Designing an antibody against a Clostridium perfringens prepilin-type protein

The binder covers a surface made mostly of beta strands, with a stretch of helix and several loops alongside. The target is a prepilin-type cleavage/methylation domain-containing protein from Clostridium perfringens, possibly just one domain of it, and the binder is an antibody Fv.

Target: YVTLDKTSNQIDFQREAKAIMNYFTESSMEASKISSIKIDNSKDSIDLTRNSTTVGLGKGDNISITFDNDELDNNIKTTFRLENEVLYYKKDNKEEFQIGQFVKDIEFNALPSGKNFNTANSIEVKIEFDTKNATPYEVSNILTFRNKK

Starting binder: VH: QVQLQESGPGLVKPSETLSLTCTVSGGSISSSDYFWGWIRQPPGKGLEWIGSIFQNILTYYNPSLKSRVTISVDTSKNQFSLKMNSMTAADTAVYYCARDLQKLEGGMRYTGPPSPEYWGQGTLVTVSS VL: QSALTQPPSVSGAPGQRVAISCTGSSANIGRRSYVHWYQQLPRTAPKLLIYGNNQRPSGVPDRFSGSQSGTSASLVITGLQPEDEADYFCQSRKVLSPNRVFGTGTKVTVL

Predicted structure:
Amino acid sequence: YVTLDKTSNQIDFQREAKAIMNYFTESSMEASKISSIKIDNSKDSIDLTRNSTTVGLGKGDNISITFDNDELDNNIKTTFRLENEVLYYKKDNKEEFQIGQFVKDIEFNALPSGKNFNTANSIEVKIEFDTKNATPYEVSNILTFRNKK
Amino acid sequence: QVQLQESGPGLVKPSETLSLTCTVSGGSISSSDYFWGWIRQPPGKGLEWIGSIFQNILTYYNPSLKSRVTISVDTSKNQFSLKMNSMTAADTAVYYCARDLQKLEGGMRYTGPPSPEYWGQGTLVTVSS
Amino acid sequence: QSALTQPPSVSGAPGQRVAISCTGSSANIGRRSYVHWYQQLPRTAPKLLIYGNNQRPSGVPDRFSGSQSGTSASLVITGLQPEDEADYFCQSRKVLSPNRVFGTGTKVTVL
């Protein structure tokens, strides 16, 4: 007789979501823009001026997004990379490390509605967690670029 | 308890613009917890989602209607509104406003299991000359 | 945007089991989608009955159940009661998508 604790898994996803979103919030507070979005191991970013206002993993293998501050005296970059349900974080030249797991997909939406990623003042980040056979667990947040002129 | 009430004209002439307002009571339209939406139901037919809005910064529209629909918020009156241009007889329907089923916690939106459903009573809009 | 397909009507005697199908394309129902069900009593707004394929909100009797497989979903009512006579609508949404697609509706008649 084996009992599975589904309640513990739900609490863990809420904690995972909170921790991940804190990293995104801190990155947006330091940033002035998005400088790169890469999909499926592409070496080049998508065109931030011509793509849709929404981008996510979709059917791909991975996605990454880079927050940047283009002021000459404070050129800080942070990169979030999703691969194999693990979300990685890298700040500047420091070592990349894991900040979350069980992340099935992540989607970014340029804001206000109608902006592209080059002109955006904010982004919406949406995260789907891998709940296996349970009800899907999704979170989203709006991240404002504190240093956008 | 949150309550929603639609108001606006019951008759619209073809090619004119529909303007409906939803008044929210028992809660705040400015809440960081909810989207607010419009849904319609032609007589004897199914439901069609029109669009949803979060505060004044994020609006989603049904792609098939997007070219002629605008949803907006008036925080001073605790209201949100629907404008739909170029009305035709096919647009005759009961129009509902609703609070989005999603719940937020700590400023994060959870798009999984919905919160309790809140719909207005609906208002019939007829498009006729 | 195509509506989800439901039978126009089903009927049953009190105490019987009825099932309502909801079928879409893979663009509307499939992996990584939610299907919700609404009950609409005459001259009232729809009420949420089942969410997330198979979850019941508080206050919904356990004789209502939902499931989703492939491009189809199903609402099952067991122990049919006279107050269950209503229109029933399915609604789908893909994970992360804001778009919501409703079904054509099914009238349940209690004989």

All structures and binding changes here are computed, and none has been checked by experiment. H: marks the binder's heavy chain and L: its light chain, target residues have no prefix, and numbering runs sequentially along each chain. Each mutant is built on and compared with the template, the best design so far.

What does H:F54L do in CDR-H2?

Prediction: Affinity rises. Leucine rests against I142 just as phenylalanine does, so the contacts do not explain the gain, though an aromatic ring seems unnecessary here. This mutant becomes the template.

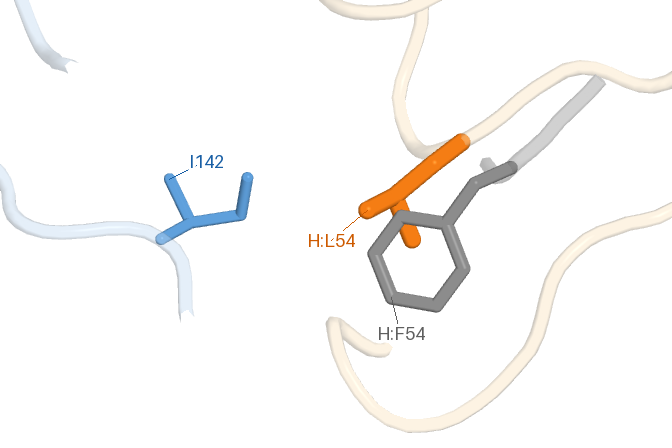
H:F54L beside I142, with the old side chain gray, the new one orange and target residues blue, as in all close-ups. Here and below, any dashes link polar atoms that lie close in one sampled model; the discussion ignores those that don't recur across predictions.

How do H:I57T and H:T59I fare in the same loop?

Prediction: The effect is strongly negative. In the template, H:I57 lies against P112, and both residues hydrogen-bond to S113. Their replacements only graze this stretch, suggesting that the loop loses its seating. The template stands.

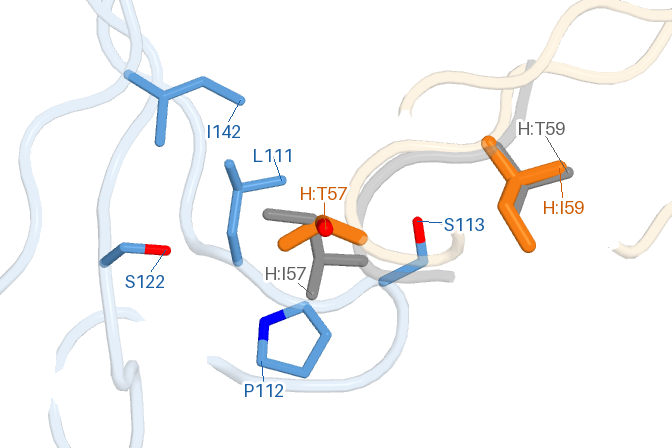
H:I57T and H:T59I near L111, P112 and S113.

What about H:L58I with L:V95F in CDR-L3?

Prediction: Affinity falls sharply, and both mutations are dropped. H:L58 sits against L111 and E124, and L:V95 against E128, P136 and E138. The mutant cannot be placed reliably, so altered branching or added bulk is only a possible cause.

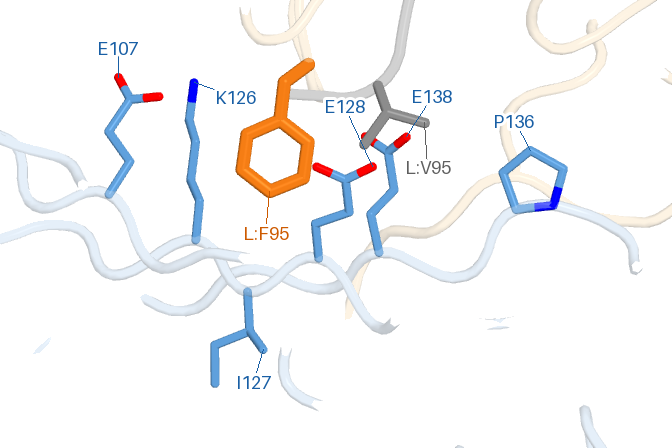
L:V95F near E128, P136 and E138.

What follows from H:R109T in CDR-H3 plus L:L96R?

Prediction: A large drop in affinity leaves the template unchanged. H:R109 pairs its backbone with S140, while L:L96 nestles among D105, K126, E128 and E138. The mutant's binding position is uncertain, although arginine would bring positive charge close to K126.

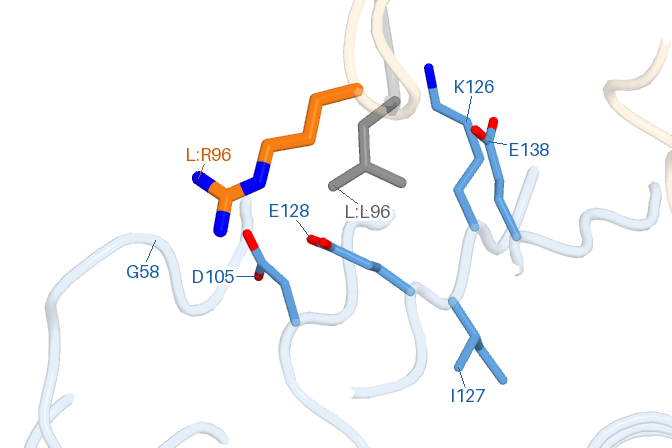
L:L96R near D105, K126, E128 and E138, overlaid on the template's pose.

How does CDR-H2 respond to H:L54I and H:Y60L?

Prediction: The effect is heavily negative, and neither is kept. H:L54 contacts I142, and H:Y60 hydrogen-bonds to E124. A leucine side chain cannot make that bond, but without a dependable model of the complex the cause stays open.

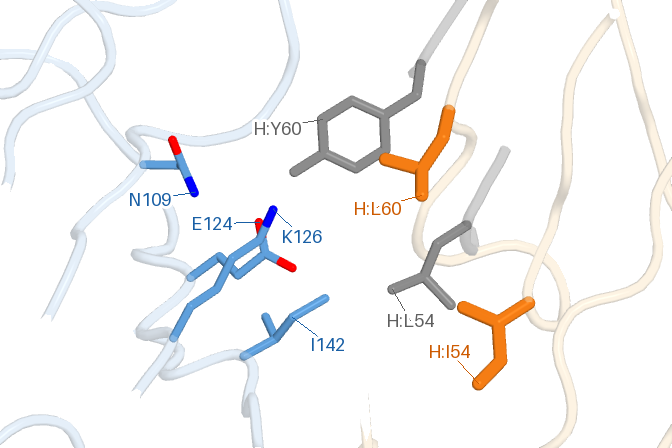
H:Y60L and H:L54I with N109, E124, K126 and I142.

What happens with H:Y110Q and H:T111G in CDR-H3?

Prediction: The effect is positive. Glutamine keeps tyrosine's contact with Y137. Where the template's threonine only brushes E138, glycine makes a backbone-to-backbone hydrogen bond with it, and L:R31 gains a bond to N133. Removing a side chain may let the loop lie closer to the strand, though the credit belongs to the pair. Both enter the template.

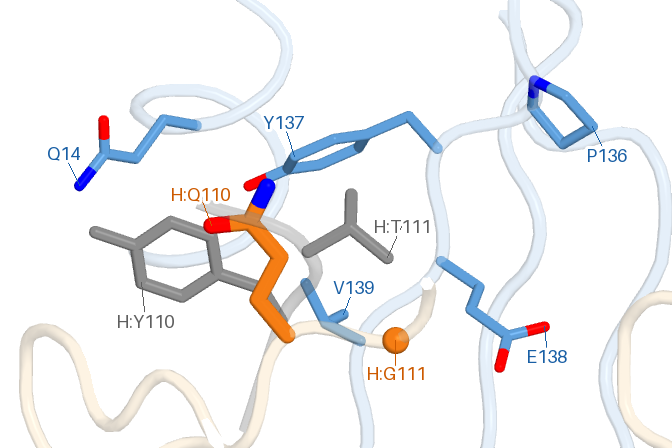
H:Y110Q and H:T111G beside Y137, E138 and V139.

What does H:Y60K do alone?

Prediction: Affinity falls. Tyrosine hydrogen-bonds to N109, E124 and K126. Lysine forms a salt bridge with E124 but sits near the like charge of K126, and a bond gained between H:T59 and S113 does not compensate. This mixed-charge patch probably suits a neutral polar group, and tyrosine stays.

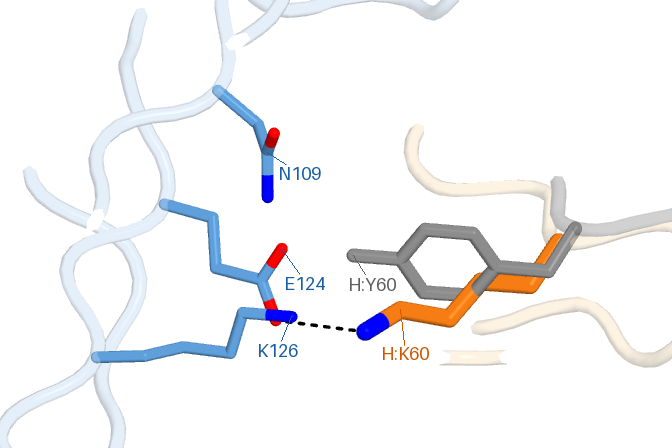
H:Y60K with N109, E124 and K126.

What comes of H:E105G in CDR-H3 together with L:L96F?

Prediction: Affinity rises. H:E105 has only a glancing contact with Q14, and glycine has no lasting one. Phenylalanine keeps leucine's contacts, including backbone hydrogen bonds to K126 and E138, and also reaches I106, E107 and I127. L:Y34 and L:G52 pick up T135, while H:I57 and H:T59 lose their bonds to S113. The ring's wider coverage plausibly helps, but neither mutation is tested alone. This is the new template.

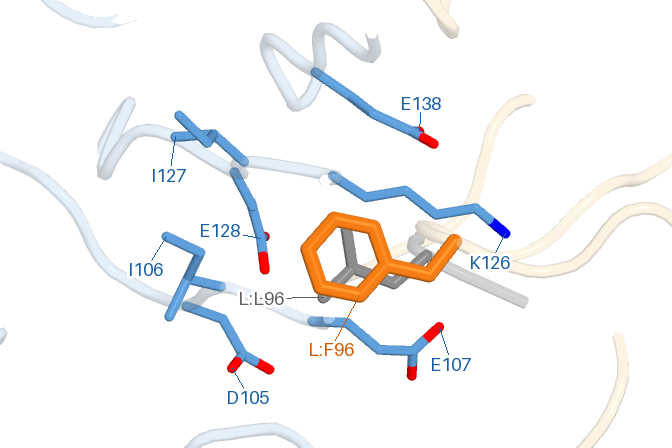
L:L96F among D105, I106, E107, K126, I127, E128 and E138.

How about L:S33V in CDR-L1 and L:G52E in CDR-L2?

Prediction: Affinity is essentially unchanged. Valine, like serine, only skims P136, and glutamate gives up glycine's backbone bond to T135. L:Y34 gains a bond to the P136 backbone, while H:M108 loses contact with A17. These shifts may cancel out, and the template is retained.

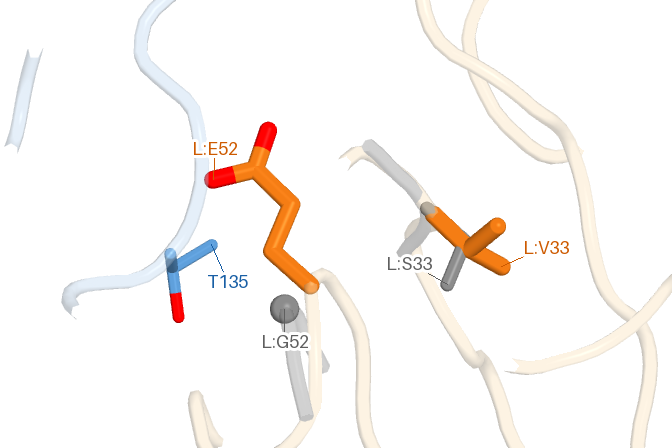
L:G52E and L:S33V, shown with T135.

What results from H:G111K with L:S33Y?

Prediction: The effect is strongly negative, so both are discarded. Lysine leans on E138 but loses glycine's backbone bond to it. Tyrosine stays as marginal to P136 as serine, which makes the heavy-chain mutation the likelier cause.

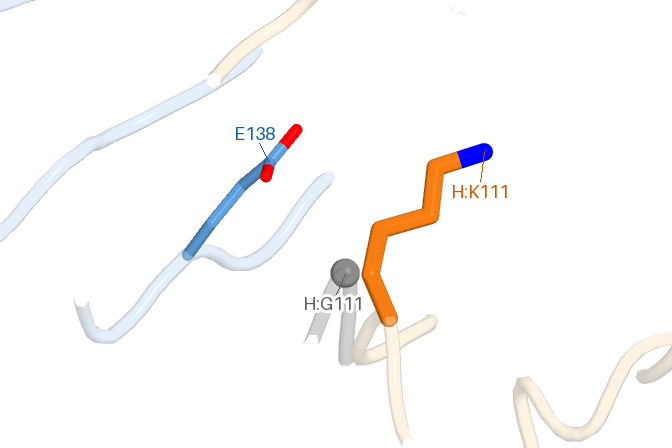
H:G111K beside E138.

What does L:R32Y do in CDR-L1?

Prediction: Affinity falls steeply. Arginine forms salt bridges with D105 and E128, despite the nearby positive charge of K104. Tyrosine merely rests on K104, and L:Y34 loses its contact with T135. The two bridges appear to outweigh the repulsion, and arginine remains.

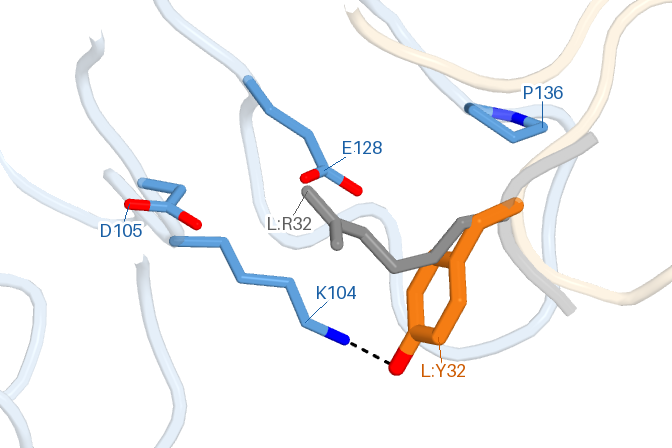
L:R32Y near K104, D105 and E128.

How do L:N53L in CDR-L2 and L:F96R fare?

Prediction: A large loss of affinity rules out the pair. L:N53 hydrogen-bonds to T135, and L:F96 covers a broad strand patch. No trustworthy complex emerges, so the contacts cannot say why. Both mutants with arginine at L:96 do badly, though each carries a second mutation.

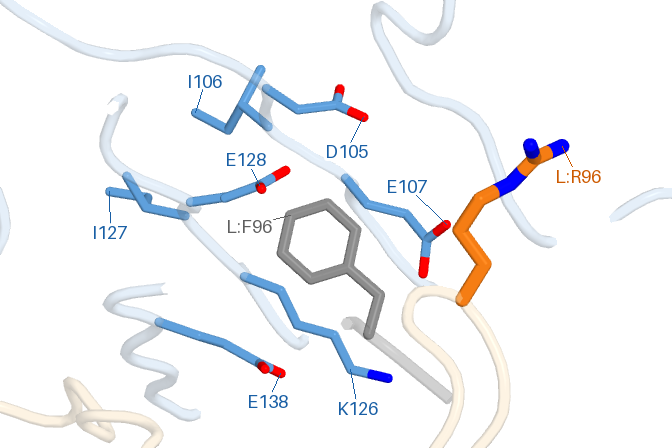
L:F96R near D105, E107, K126, E128 and E138, overlaid on the template's pose.

What about H:G111R by itself?

Prediction: The effect is severely negative. Like lysine, arginine presses against E138 and forfeits the backbone bond, and L:Y34 comes away from T135. This single mutation suggests that close backbone approach matters more here than a charge opposite to that of E138. Glycine stays.

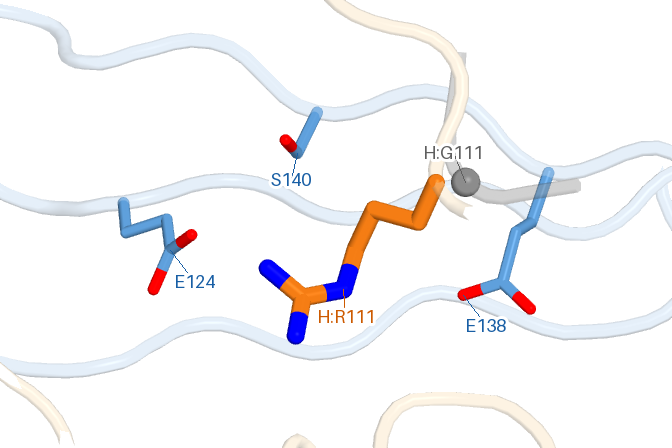
H:G111R with E124, E138 and S140.

What happens with L:Y34I and L:V95I?

Prediction: Affinity falls, and the template holds. L:Y34 lies across T135, P136 and E138 and hydrogen-bonds to E138, whereas isoleucine hardly reaches P136 and E138. At L:95, isoleucine keeps E128 but trades P136 for E138. Losing the ring and its hydroxyl may be the larger cost.

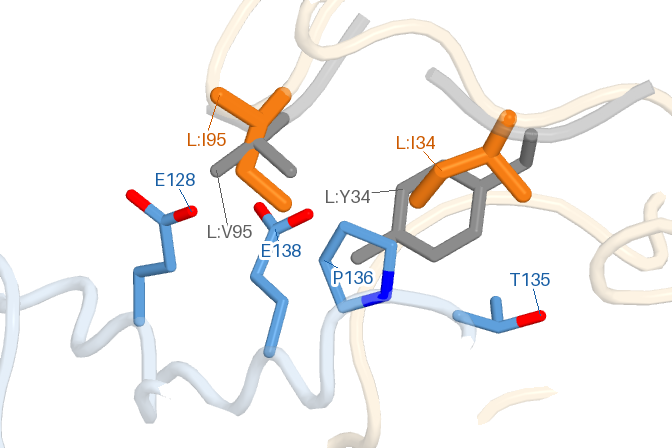
L:V95I and L:Y34I near E128, T135, P136 and E138.

What follows from H:R109D with L:V95F?

Prediction: Affinity drops a long way, and neither is adopted. The template pairs H:R109 with the S140 backbone and sets L:V95 against E128 and P136, but the mutant has no reliable binding position. Aspartate near E124 and E138 could be repelled, or phenylalanine could be too large, and the pair cannot separate these explanations.

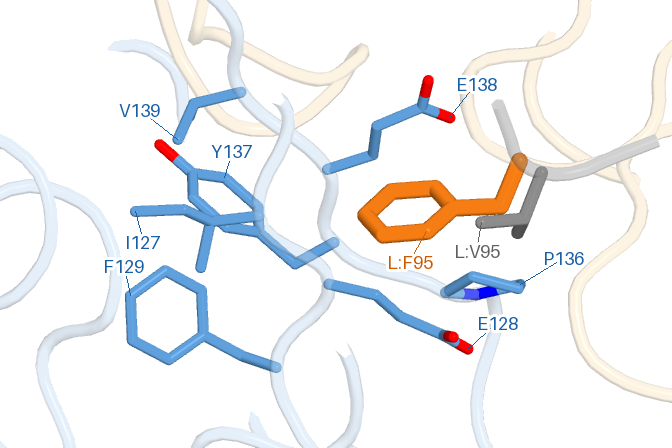
L:V95F near E128, P136 and E138, overlaid on the template's pose.

What does L:N54K do in CDR-L2?

Prediction: The effect is neutral. Asparagine only brushes T135 and lysine makes no persistent contact, so this position seems peripheral. The template is kept.

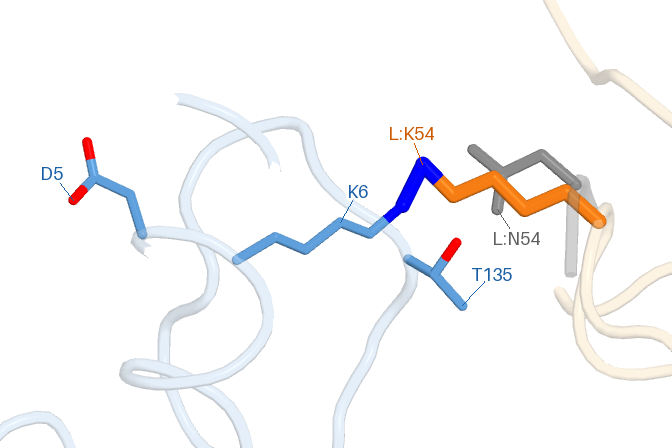
L:N54K with D5, K6 and T135.

The best design carries H:F54L, H:E105G, H:Y110Q, H:T111G and L:L96F. Its predicted binding is far better than that of the starting binder, and its interface is modelled with confidence.

Final binder: VH: QVQLQESGPGLVKPSETLSLTCTVSGGSISSSDYFWGWIRQPPGKGLEWIGSILQNILTYYNPSLKSRVTISVDTSKNQFSLKMNSMTAADTAVYYCARDLQKLGGGMRQGGPPSPEYWGQGTLVTVSS VL: QSALTQPPSVSGAPGQRVAISCTGSSANIGRRSYVHWYQQLPRTAPKLLIYGNNQRPSGVPDRFSGSQSGTSASLVITGLQPEDEADYFCQSRKVFSPNRVFGTGTKVTVL

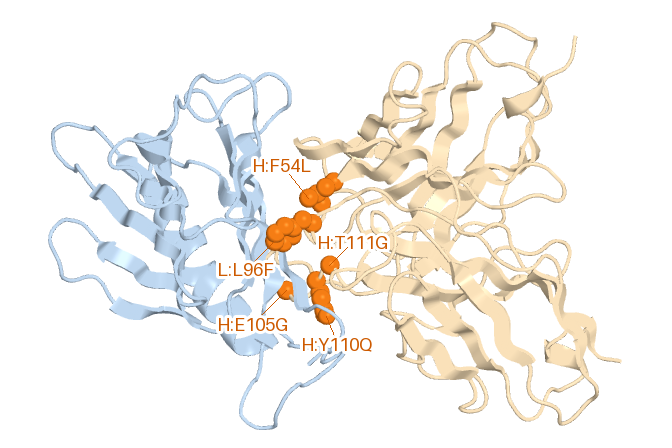
The final complex, with the target pale blue, the binder pale orange and the mutated side chains as orange spheres.

For this target, the predictions favor a CDR-H3 that lies close along the strand, with backbone bonds from H:R109 to S140 and from H:G111 to E138. Beside it, H:Q110 meets L4 and Y137, and hydrophobic H:M108 covers A17, K18 and M21 on the helix. CDR-H2 does best with aliphatic side chains at H:54, H:57 and H:58, facing I142 and L111, and a neutral hydrogen-bonding tyrosine at H:60 for E124 and K126.

On the light chain, the predictions favor positive charge at L:32 for D105 and E128, a compact valine at L:95 and a broad hydrophobic ring at L:96. E138 is a hub, held by the hydroxyl of L:Y34 and a salt bridge from L:R93, although the latter is never varied. L:33, L:52 and L:54 tolerate some change.

The predictions argue most clearly against long basic side chains at H:111, lysine at H:60 and loss of the charge at L:32. Arginine at L:96, phenylalanine at L:95 and replacement of H:R109 also look risky, on evidence from double mutants only. An acidic neighbor alone is not enough reason to add a positive charge.